Nanobody design against a DUF2007 domain-containing protein

The site on this DUF2007 domain-containing protein from Alphaproteobacteria posed a mixed chemical problem. Its helices and a neighboring strand set hydrophobic side chains among glutamates and lysines, next to a glycine-rich loop with little side-chain surface. Covering such a surface means excluding water from the nonpolar parts without stranding charges or backbone groups. All structures here were modeled, so every effect on binding is a prediction, not a measurement.

Target sequence: MKVIKKMHNQQEAKIIVGFLNANDVDAELLDGAMNSVLPVGTGVRIAVPDDQESKALSLLAEAENGGMASDA

Starting nanobody: QVQLVESGGGLVQAGGSLRLSCAVSGRTDSLNYMGWFRQAPGKEREFVATISWGKKIELYADSVKGRFTISRDTAKNMVFLQMNSLKIEDTALYYCAVSTKGSLGLLIRPDHYKYWGQGTQVTVSS

Computed backbone of the complex, before any changes:
Amino acid sequence: MKVIKKMHNQQEAKIIVGFLNANDVDAELLDGAMNSVLPVGTGVRIAVPDDQESKALSLLAEAENGGMASDA
Amino acid sequence: QVQLVESGGGLVQAGGSLRLSCAVSGRTDSLNYMGWFRQAPGKEREFVATISWGKKIELYADSVKGRFTISRDTAKNMVFLQMNSLKIEDTALYYCAVSTKGSLGLLIRPDHYKYWGQGTQVTVSS
Repeated sequence: MKVIKKMHNQQEAKIIVGFLNANDVDAELLDGAMNSVLPVGTGVRIAVPDDQESKALSLLAEAENGGMASDA
Repeated sequence: QVQLVESGGGLVQAGGSLRLSCAVSGRTDSLNYMGWFRQAPGKEREFVATISWGKKIELYADSVKGRFTISRDTAKNMVFLQMNSLKIEDTALYYCAVSTKGSLGLLIRPDHYKYWGQGTQVTVSS
């Protein structure tokens, strides 16, 4: 699993995870619950399988322009 | 420069269905995402669903996933929200909104949308 994005807002991160899952990327939301001292509001991490990283990044880039891949 | 007109709201019994429409006019060459938000009395405006104007990308709030379907007709500059299995808690003023920016995680934020309609009331009774 590779972390492809870190965010502060859990609800916004869940939207991104749901989008990737709908496009056949097995994205997962990793929170700060691992042996951290106690990061309240630390944010969340979005991780994908190593072999899906390129697909995930391409999908995210495409979505950033309203689905117009190379258009700004 | 962009005008939005919502329609299709009304009174419906719980478990029923409504279809909202949003007609977009003006300068439509800068549209990125077009979405639906709702606001119940005394609450903040809440994200419902959004759809991209390029390659079709649909996003839904967890509370409506599986019950609501967003769709579009880019030739007619229209966006639709099919609402099925309506619940009393879906009662709200529903707004159509347009973003000229495509930052995926920010599409749930009302301040990310530049143009707004006046809203159409949906009331769900038991």

Residues were numbered sequentially along each chain, not by an antibody scheme. Every replacement was made in the nanobody, on the running best, and target residues are marked as such. The starting design had no reliable modeled pose and served as the first running best.

Round 1. Changing tyrosine 33 to phenylalanine in CDR1 and glycine 54 to tyrosine in CDR2 gave a poorer predicted binder. One replacement removed a hydroxyl, and the other put a large ring at a flexible position. Neither design docked reliably, so contacts could not explain the decline. Both replacements were dropped.

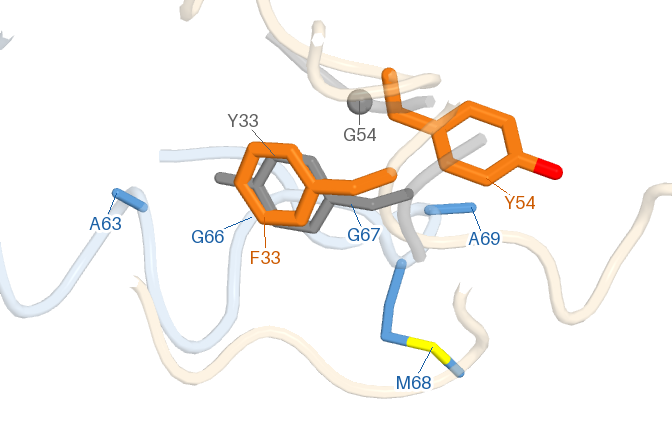
Tyrosine 33 to phenylalanine and glycine 54 to tyrosine near target Ala63 and Gly66 to Ala69, with old side chains gray, new ones orange and target residues blue. Throughout, dashed lines are the polar contacts of just the one model drawn; the text counts only contacts that most of the models share.

Round 2. With leucine 59 to valine in CDR2 and leucine 106 to histidine in CDR3, predicted binding was about the same. The variant did settle on the target, with Val59 against target Ile15 and His106 grazing target Glu12. Valine and isoleucine are a natural nonpolar match, but this brought no clear advantage, and the starting design remained the running best.

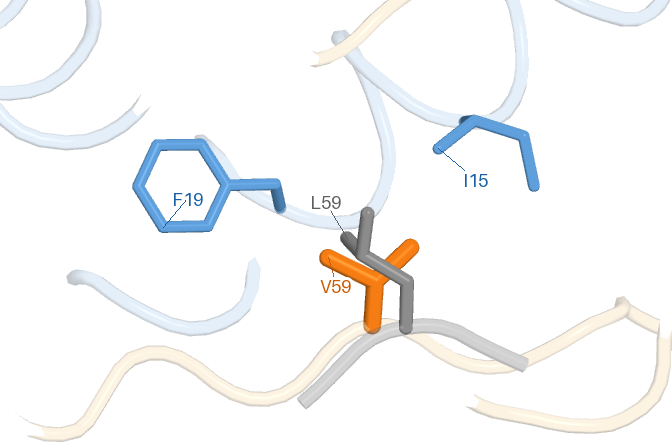
Leucine 59 to valine, with target Ile15 and Phe19.

Round 3. Serine 52 to alanine in CDR2, together with glycine 105 to leucine in CDR3, made little difference to predicted binding. Where the starting design had offered no dependable contacts, Ala52 lay against target Gly66 and Leu105 against target Met7. These nonpolar contacts were chemically reasonable but evidently insufficient, and the pair was not kept.

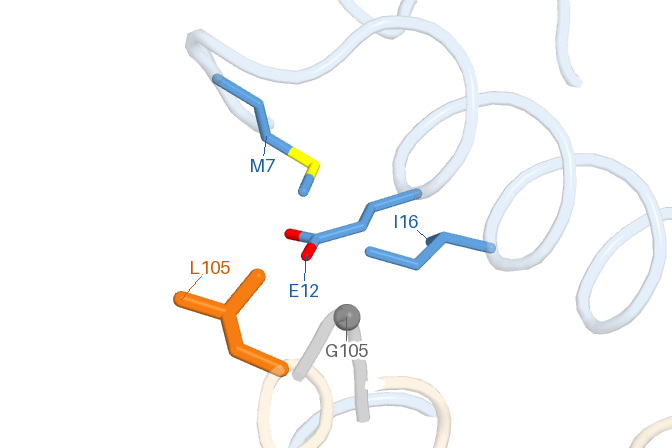
Glycine 105 to leucine, with target Met7, Glu12 and Ile16.

Round 4. The variant carrying serine 103 to glycine, glycine 105 to leucine and histidine 112 to glycine, all in CDR3, was predicted to bind more tightly. It had a defined pose, in which Gly103 formed a main-chain hydrogen bond with the backbone of target Glu64. Leu105 only brushed target Met7, Glu12 and Ile16, and Gly112 made no lasting contact. Glycine's conformational freedom may have let the two backbones meet, although no single replacement could be credited. All three entered the running best.

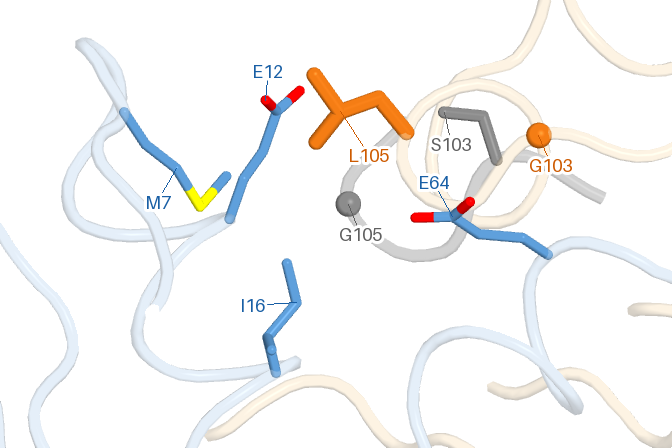
Serine 103 to glycine and glycine 105 to leucine, with target Met7, Glu12, Ile16 and Glu64.

Round 5. Serine 52 to alanine, now paired with leucine 106 to serine, outperformed the running best in silico. Position 52 skimmed target Gly66 and Gly67 both before and after, and position 106 had no steady partner in either form. The contacts therefore left the gain unexplained. Both replacements were carried forward.

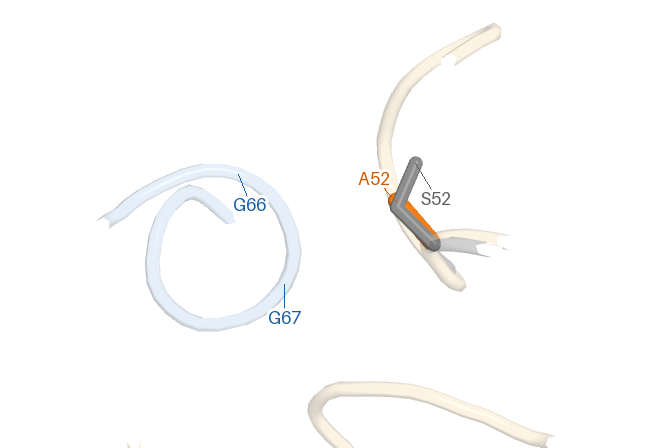
Serine 52 to alanine, with target Gly66 and Gly67.

Round 6. After tyrosine 33 to lysine, glycine 103 to aspartate and arginine 109 to phenylalanine, predicted binding was much weaker. Tyr33 had hydrogen-bonded to the backbone of target Ala63, and Gly103 to that of target Glu64. Arg109, in CDR3, had rested on target Glu12 and formed a salt bridge with it. Phenylalanine cannot pair with that charge, and aspartate would bring a negative charge close to target Glu64. Any of these changes could have cost the variant its pose, and it was discarded.

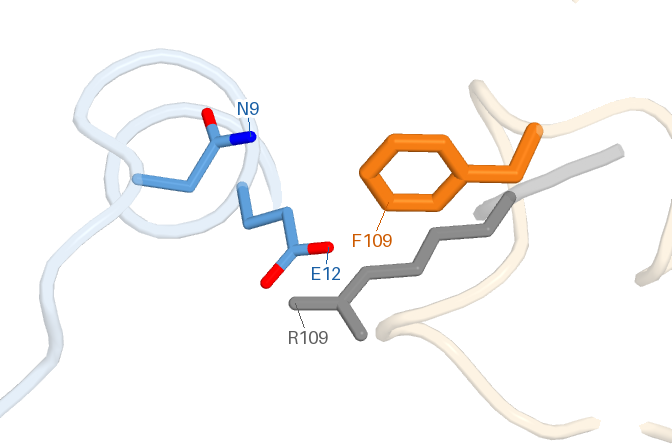
Arginine 109 to phenylalanine, with target Asn9 and Glu12.

Round 7. Tyrosine 33 to histidine, with threonine 100 to glutamate and leucine 104 to proline in CDR3, produced a far poorer predicted binder. No dependable pose remained. Histidine may have been too short to reproduce the Tyr33 bond to target Ala63. Leu104 had nestled against target Lys5, Ile16 and Glu64, whereas proline has less reach and restricts the backbone. Thr100 had made only slight contact with target Met68. The running best was unchanged.

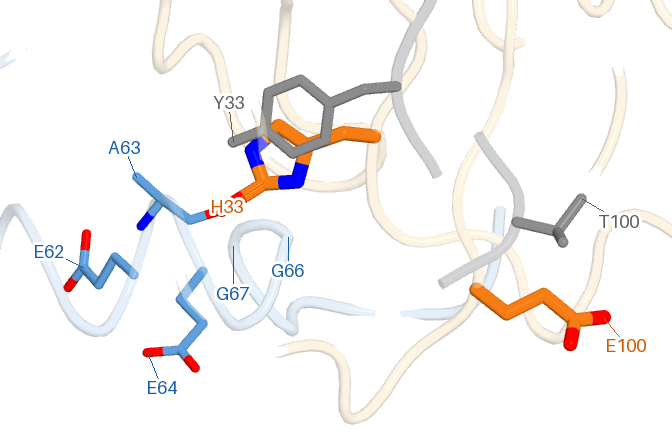
Tyrosine 33 to histidine and threonine 100 to glutamate, with target Glu62, Ala63, Glu64, Gly66 and Gly67.

Round 8. A design with isoleucine 57 to lysine and glutamate 58 to tyrosine, both in CDR2, was predicted to bind far more weakly. Ile57 had covered target Phe19, Glu62 and Ala63, while Glu58 had merely grazed target Phe19. Lysine might seem a good partner for target Glu62, but the variant no longer docked reliably. Branched nonpolar bulk may have mattered more than charge here, though Tyr58 could also have interfered. Neither was kept.

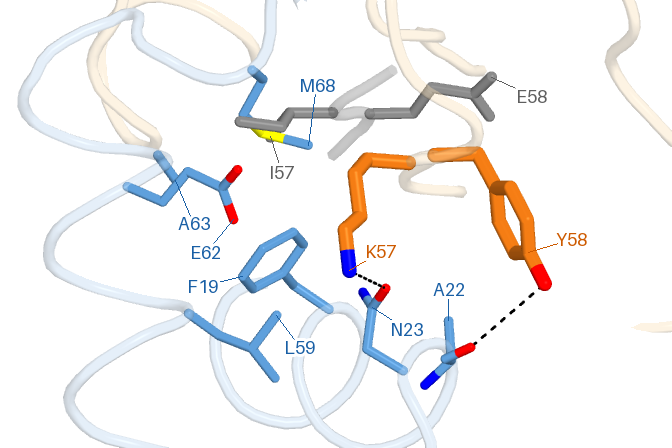
Isoleucine 57 to lysine and glutamate 58 to tyrosine, with target residues including Phe19, Glu62 and Ala63.

Round 9. Glycine 102 to asparagine and leucine 104 to phenylalanine in CDR3 left predicted binding essentially unchanged. Position 102 went from a light touch on target Glu64 to packing against target Asn65. Phe104 retained target Ile16 and Glu64, gave up target Lys5, and reached target Leu60 and Ala63, so a larger hydrophobic group could fit. Elsewhere, nanobody Leu59 came off target Ile15. Gains and losses may have canceled, and the running best stood.

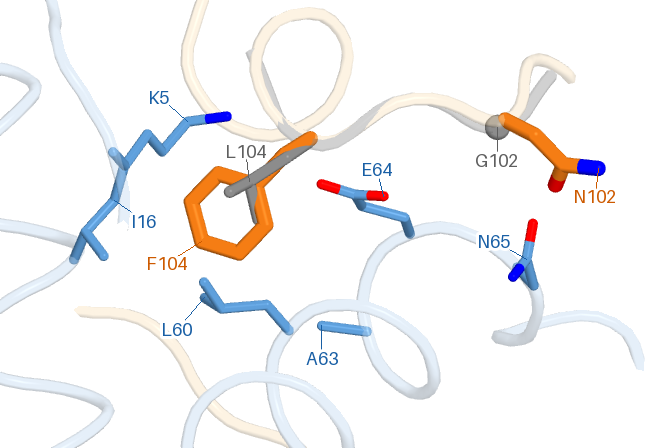
Glycine 102 to asparagine and leucine 104 to phenylalanine, with target Lys5, Ile16, Leu60, Ala63, Glu64 and Asn65.

Round 10. The combination of isoleucine 57 to alanine, isoleucine 108 to leucine and arginine 109 to lysine underperformed badly in silico. Alanine removed most of the side chain that had covered target Phe19, Glu62 and Ala63. Lysine kept the charge facing target Glu12 but lacked arginine's flat group with its several hydrogen-bond donors. Leucine reshaped the CDR3 side chain that had sat on target Glu12 and Ile15. With the pose gone, these effects could not be separated, and the set was rejected.

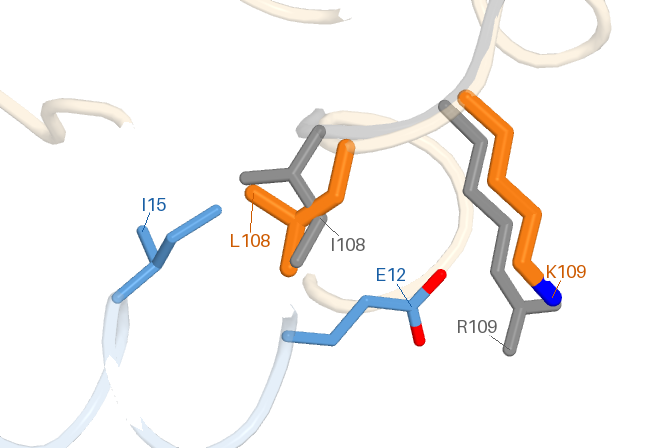
Isoleucine 108 to leucine and arginine 109 to lysine, with target Glu12 and Ile15.

Round 11. Predicted binding was far weaker with tryptophan 53 to phenylalanine in CDR2, threonine 100 to lysine and arginine 109 to isoleucine. Trp53 had made no persistent contact, and Thr100 only a marginal one with target Met68. The loss of the pose thus pointed most plausibly to Arg109, whose salt bridge with target Glu12 was impossible for isoleucine. Effects on loop shape could not be excluded. The variant was set aside.

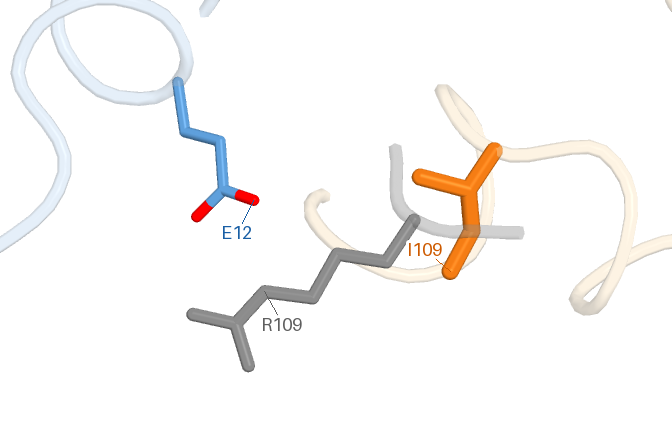
Arginine 109 to isoleucine, with target Glu12.

Round 12. Tyrosine 33 to threonine, leucine 105 to phenylalanine and isoleucine 108 to tyrosine together made a much poorer predicted binder. Threonine retained a hydroxyl, but probably could not reach the backbone of target Ala63. Rings replaced Leu105, which had lightly touched target Met7, Glu12 and Ile16, and Ile108, which had lain on target Glu12 and Ile15. Crowding was another possible reason that no stable pose emerged. None of the three was retained.

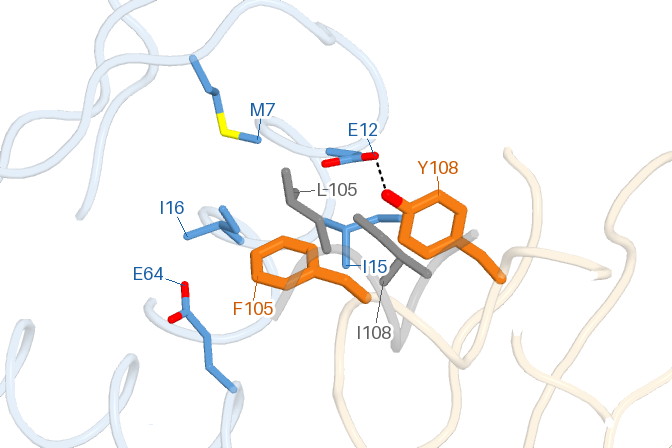
Leucine 105 to phenylalanine and isoleucine 108 to tyrosine, with target Met7, Glu12, Ile15, Ile16 and Glu64.

Round 13. With glycine 54 to phenylalanine and isoleucine 108 to asparagine, the nanobody was predicted to bind much more weakly. It again lacked a trustworthy pose. Gly54 had had no steady partner, whereas Ile108 had packed against target Glu12 and Ile15. A polar amide would be a poor cover for target Ile15, although the ring at position 54 might also have disturbed CDR2. The running best stayed in place.

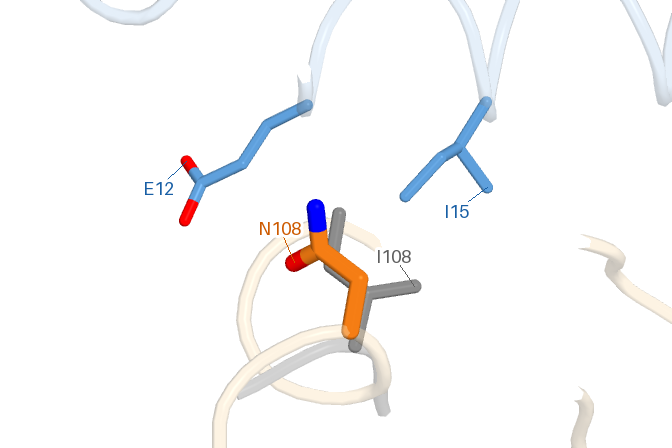
Isoleucine 108 to asparagine, with target Glu12 and Ile15, the variant laid onto the earlier design's pose.

Round 14. Glycine 102 to proline and isoleucine 108 to leucine yielded a better predicted binder. Gly102 had scarcely touched target Glu64, while Pro102 packed against target Asn65. Leu108 kept target Glu12 and Ile15 and added target Ile16. New hydrogen bonds ran from nanobody Asn32 and Gly54 to the backbone of target Gly66, and from nanobody Lys55 to that of target Glu62.

Asn102 had also reached target Asn65 in round 9 without a net gain, so proline's stiffness or leucine's wider coverage may have been what helped. The result also suggested that the other replacements had caused the decline in round 10. This design became the running best.

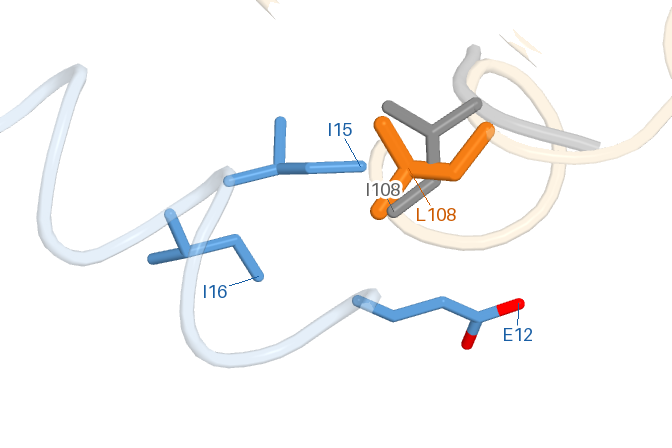
Isoleucine 108 to leucine, with target Glu12, Ile15 and Ile16.

Round 15. Making the replacements tyrosine 33 to asparagine, glycine 103 to asparagine and leucine 104 to arginine left predicted binding much weaker. Tyr33 had bonded to target Ala63 and lain against target Gly66. Gly103 and Leu104 had both hydrogen-bonded to target Glu64 through their backbones, with Leu104 also packing on target Ile16 and Glu64. Arginine offered a charge partner for that glutamate, but the pose was lost. Polar groups may have fitted this closely packed region poorly, and all three were dropped.

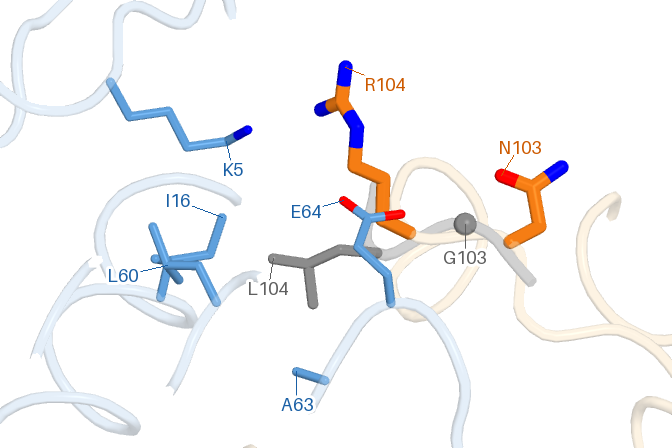
Glycine 103 to asparagine and leucine 104 to arginine, with target Lys5, Ile16, Leu60, Ala63 and Glu64, the variant laid onto the earlier design's pose.

Round 16. Methionine 34 to valine in CDR1, combined with glutamate 58 to alanine, underperformed the running best in silico. Position 34 had no steady target contact in either form, and position 58 remained at the fringe of target Phe19. Farther away, Leu104 stopped packing against target Glu64. Residue 34 usually points into a nanobody's core, so valine may have shifted the loops indirectly. The pair was not adopted.

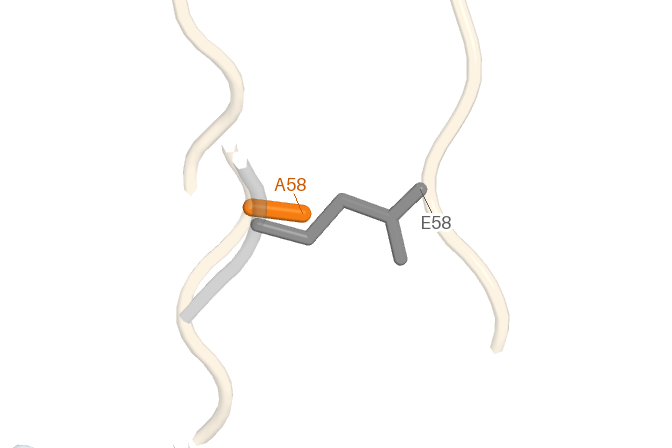
Glutamate 58 to alanine, with no target residue close enough to be drawn.

Round 17. The nanobody with leucine 59 to isoleucine and leucine 105 to aspartate was predicted to bind about as tightly as the running best. Ile59 kept target Phe19 but lost target Ile15. Position 105 traded packing on target Lys5 and Met7 for a salt bridge with target Lys5. Leu104 gained target Ala63, while framework Asp62 left target Lys14. The new charge pair may have only offset the lost packing, and neither replacement was carried forward.

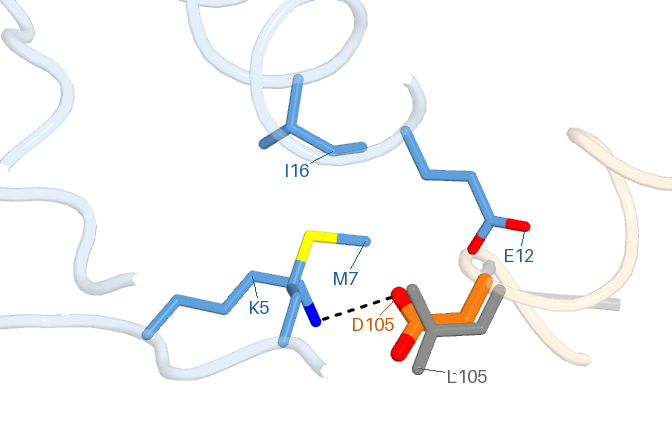
Leucine 105 to aspartate, with target Lys5, Met7, Glu12 and Ile16.

Round 18. Predicted binding was stronger with glutamate 58 to alanine, threonine 100 to leucine and leucine 107 to serine. Position 58 still only grazed target Phe19, position 100 lacked a steady contact before and after, and CDR3 position 107 gave up a faint one with target Ala63. Elsewhere, Asn32 gained a hydrogen bond to target Asn65 and Leu104 packed against target Ala63, while Leu105 came off target Met7. The benefit therefore appeared indirect, perhaps a resettling of the loops. Ala58's presence here also made Val34 the likelier liability in round 16. All three joined the running best.

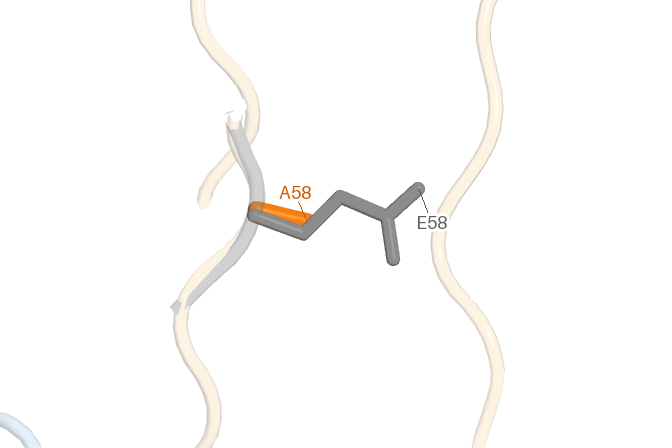
Glutamate 58 to alanine, with no target residue near enough to show.

Round 19. Glycine 54 to phenylalanine, along with proline 102 to glycine, gave a poorer predicted binder. Phe54 preserved the main-chain bond to target Gly66 and added packing on target Gly67, and Asn32 gained a bond to that residue's backbone. However, position 102 fell back from target Asn65 to a slight touch on target Glu64. The hydrogen bonds from Asn32 to target Asn65 and from Gly103 to target Glu64 disappeared, consistent with proline having braced CDR3. Because Phe54 allowed a pose here, Asn108 became the stronger suspect in round 13. Both replacements were dropped.

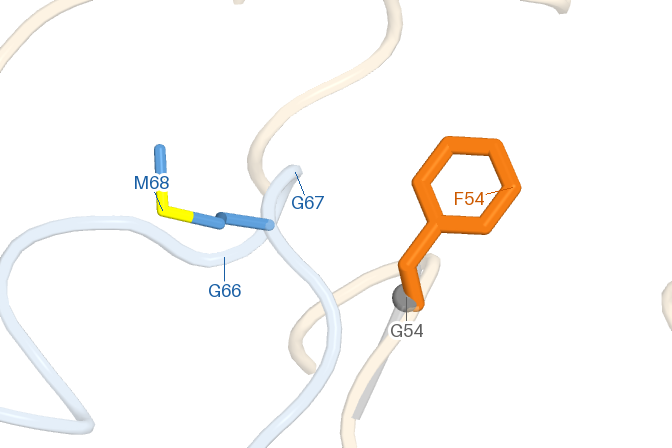
Glycine 54 to phenylalanine, with target Gly66, Gly67 and Met68.

The best design overall came from round 18. It was a far better predicted binder than the start and had a confidently modeled interface. It carried Ala52, Ala58, Leu100, Pro102, Gly103, Leu105, Ser106, Ser107, Leu108 and Gly112.

Final nanobody: QVQLVESGGGLVQAGGSLRLSCAVSGRTDSLNYMGWFRQAPGKEREFVATIAWGKKIALYADSVKGRFTISRDTAKNMVFLQMNSLKIEDTALYYCAVSLKPGLLSSLRPDGYKYWGQGTQVTVSS

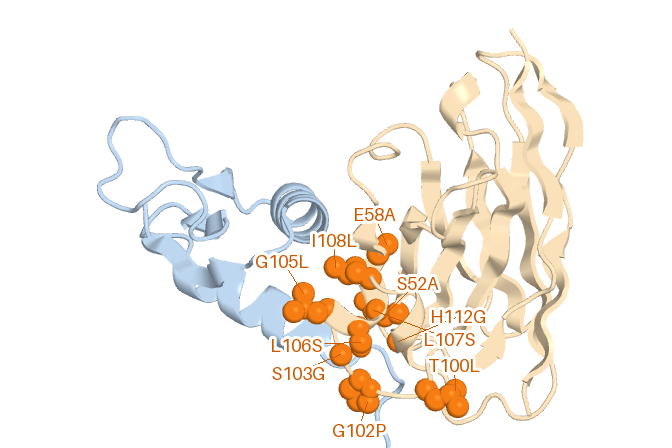
The whole final complex, with the target pale blue, the nanobody pale orange and side chains that differ from the start as orange spheres.

The predictions favored a binder that covered the target's hydrophobic helical surface with medium-sized nonpolar side chains. Nanobody Ile57 and Leu59 lay on target Phe19, while Leu59, Leu108 and framework Phe47 lay on target Ile15. Beside this patch, the preferred charged residue was Arg109, paired with target Glu12, and framework Asp62 rested against target Lys14.

Along target Glu62 to Gly66, the models favored hydrogen bonds involving the backbone. Nanobody Tyr33 supplied a long aromatic side chain reaching target Ala63. A rigid Pro102, a side-chain-free Gly103 and a hydrophobic Leu104 fitted target Ala63 to Asn65. Asn32, a small Ala52, the backbones of Trp53 and Gly54, and Lys55 completed the hold on this stretch.

The predictions argued against replacing Tyr33 or Arg109, adding a side chain at 103, shrinking or charging 57, placing proline or arginine at 104, and using asparagine or tyrosine at 108. Phe104 and Asp105 were tolerated without a net gain. Since replacements were always tested in groups, each of these preferences remained an inference.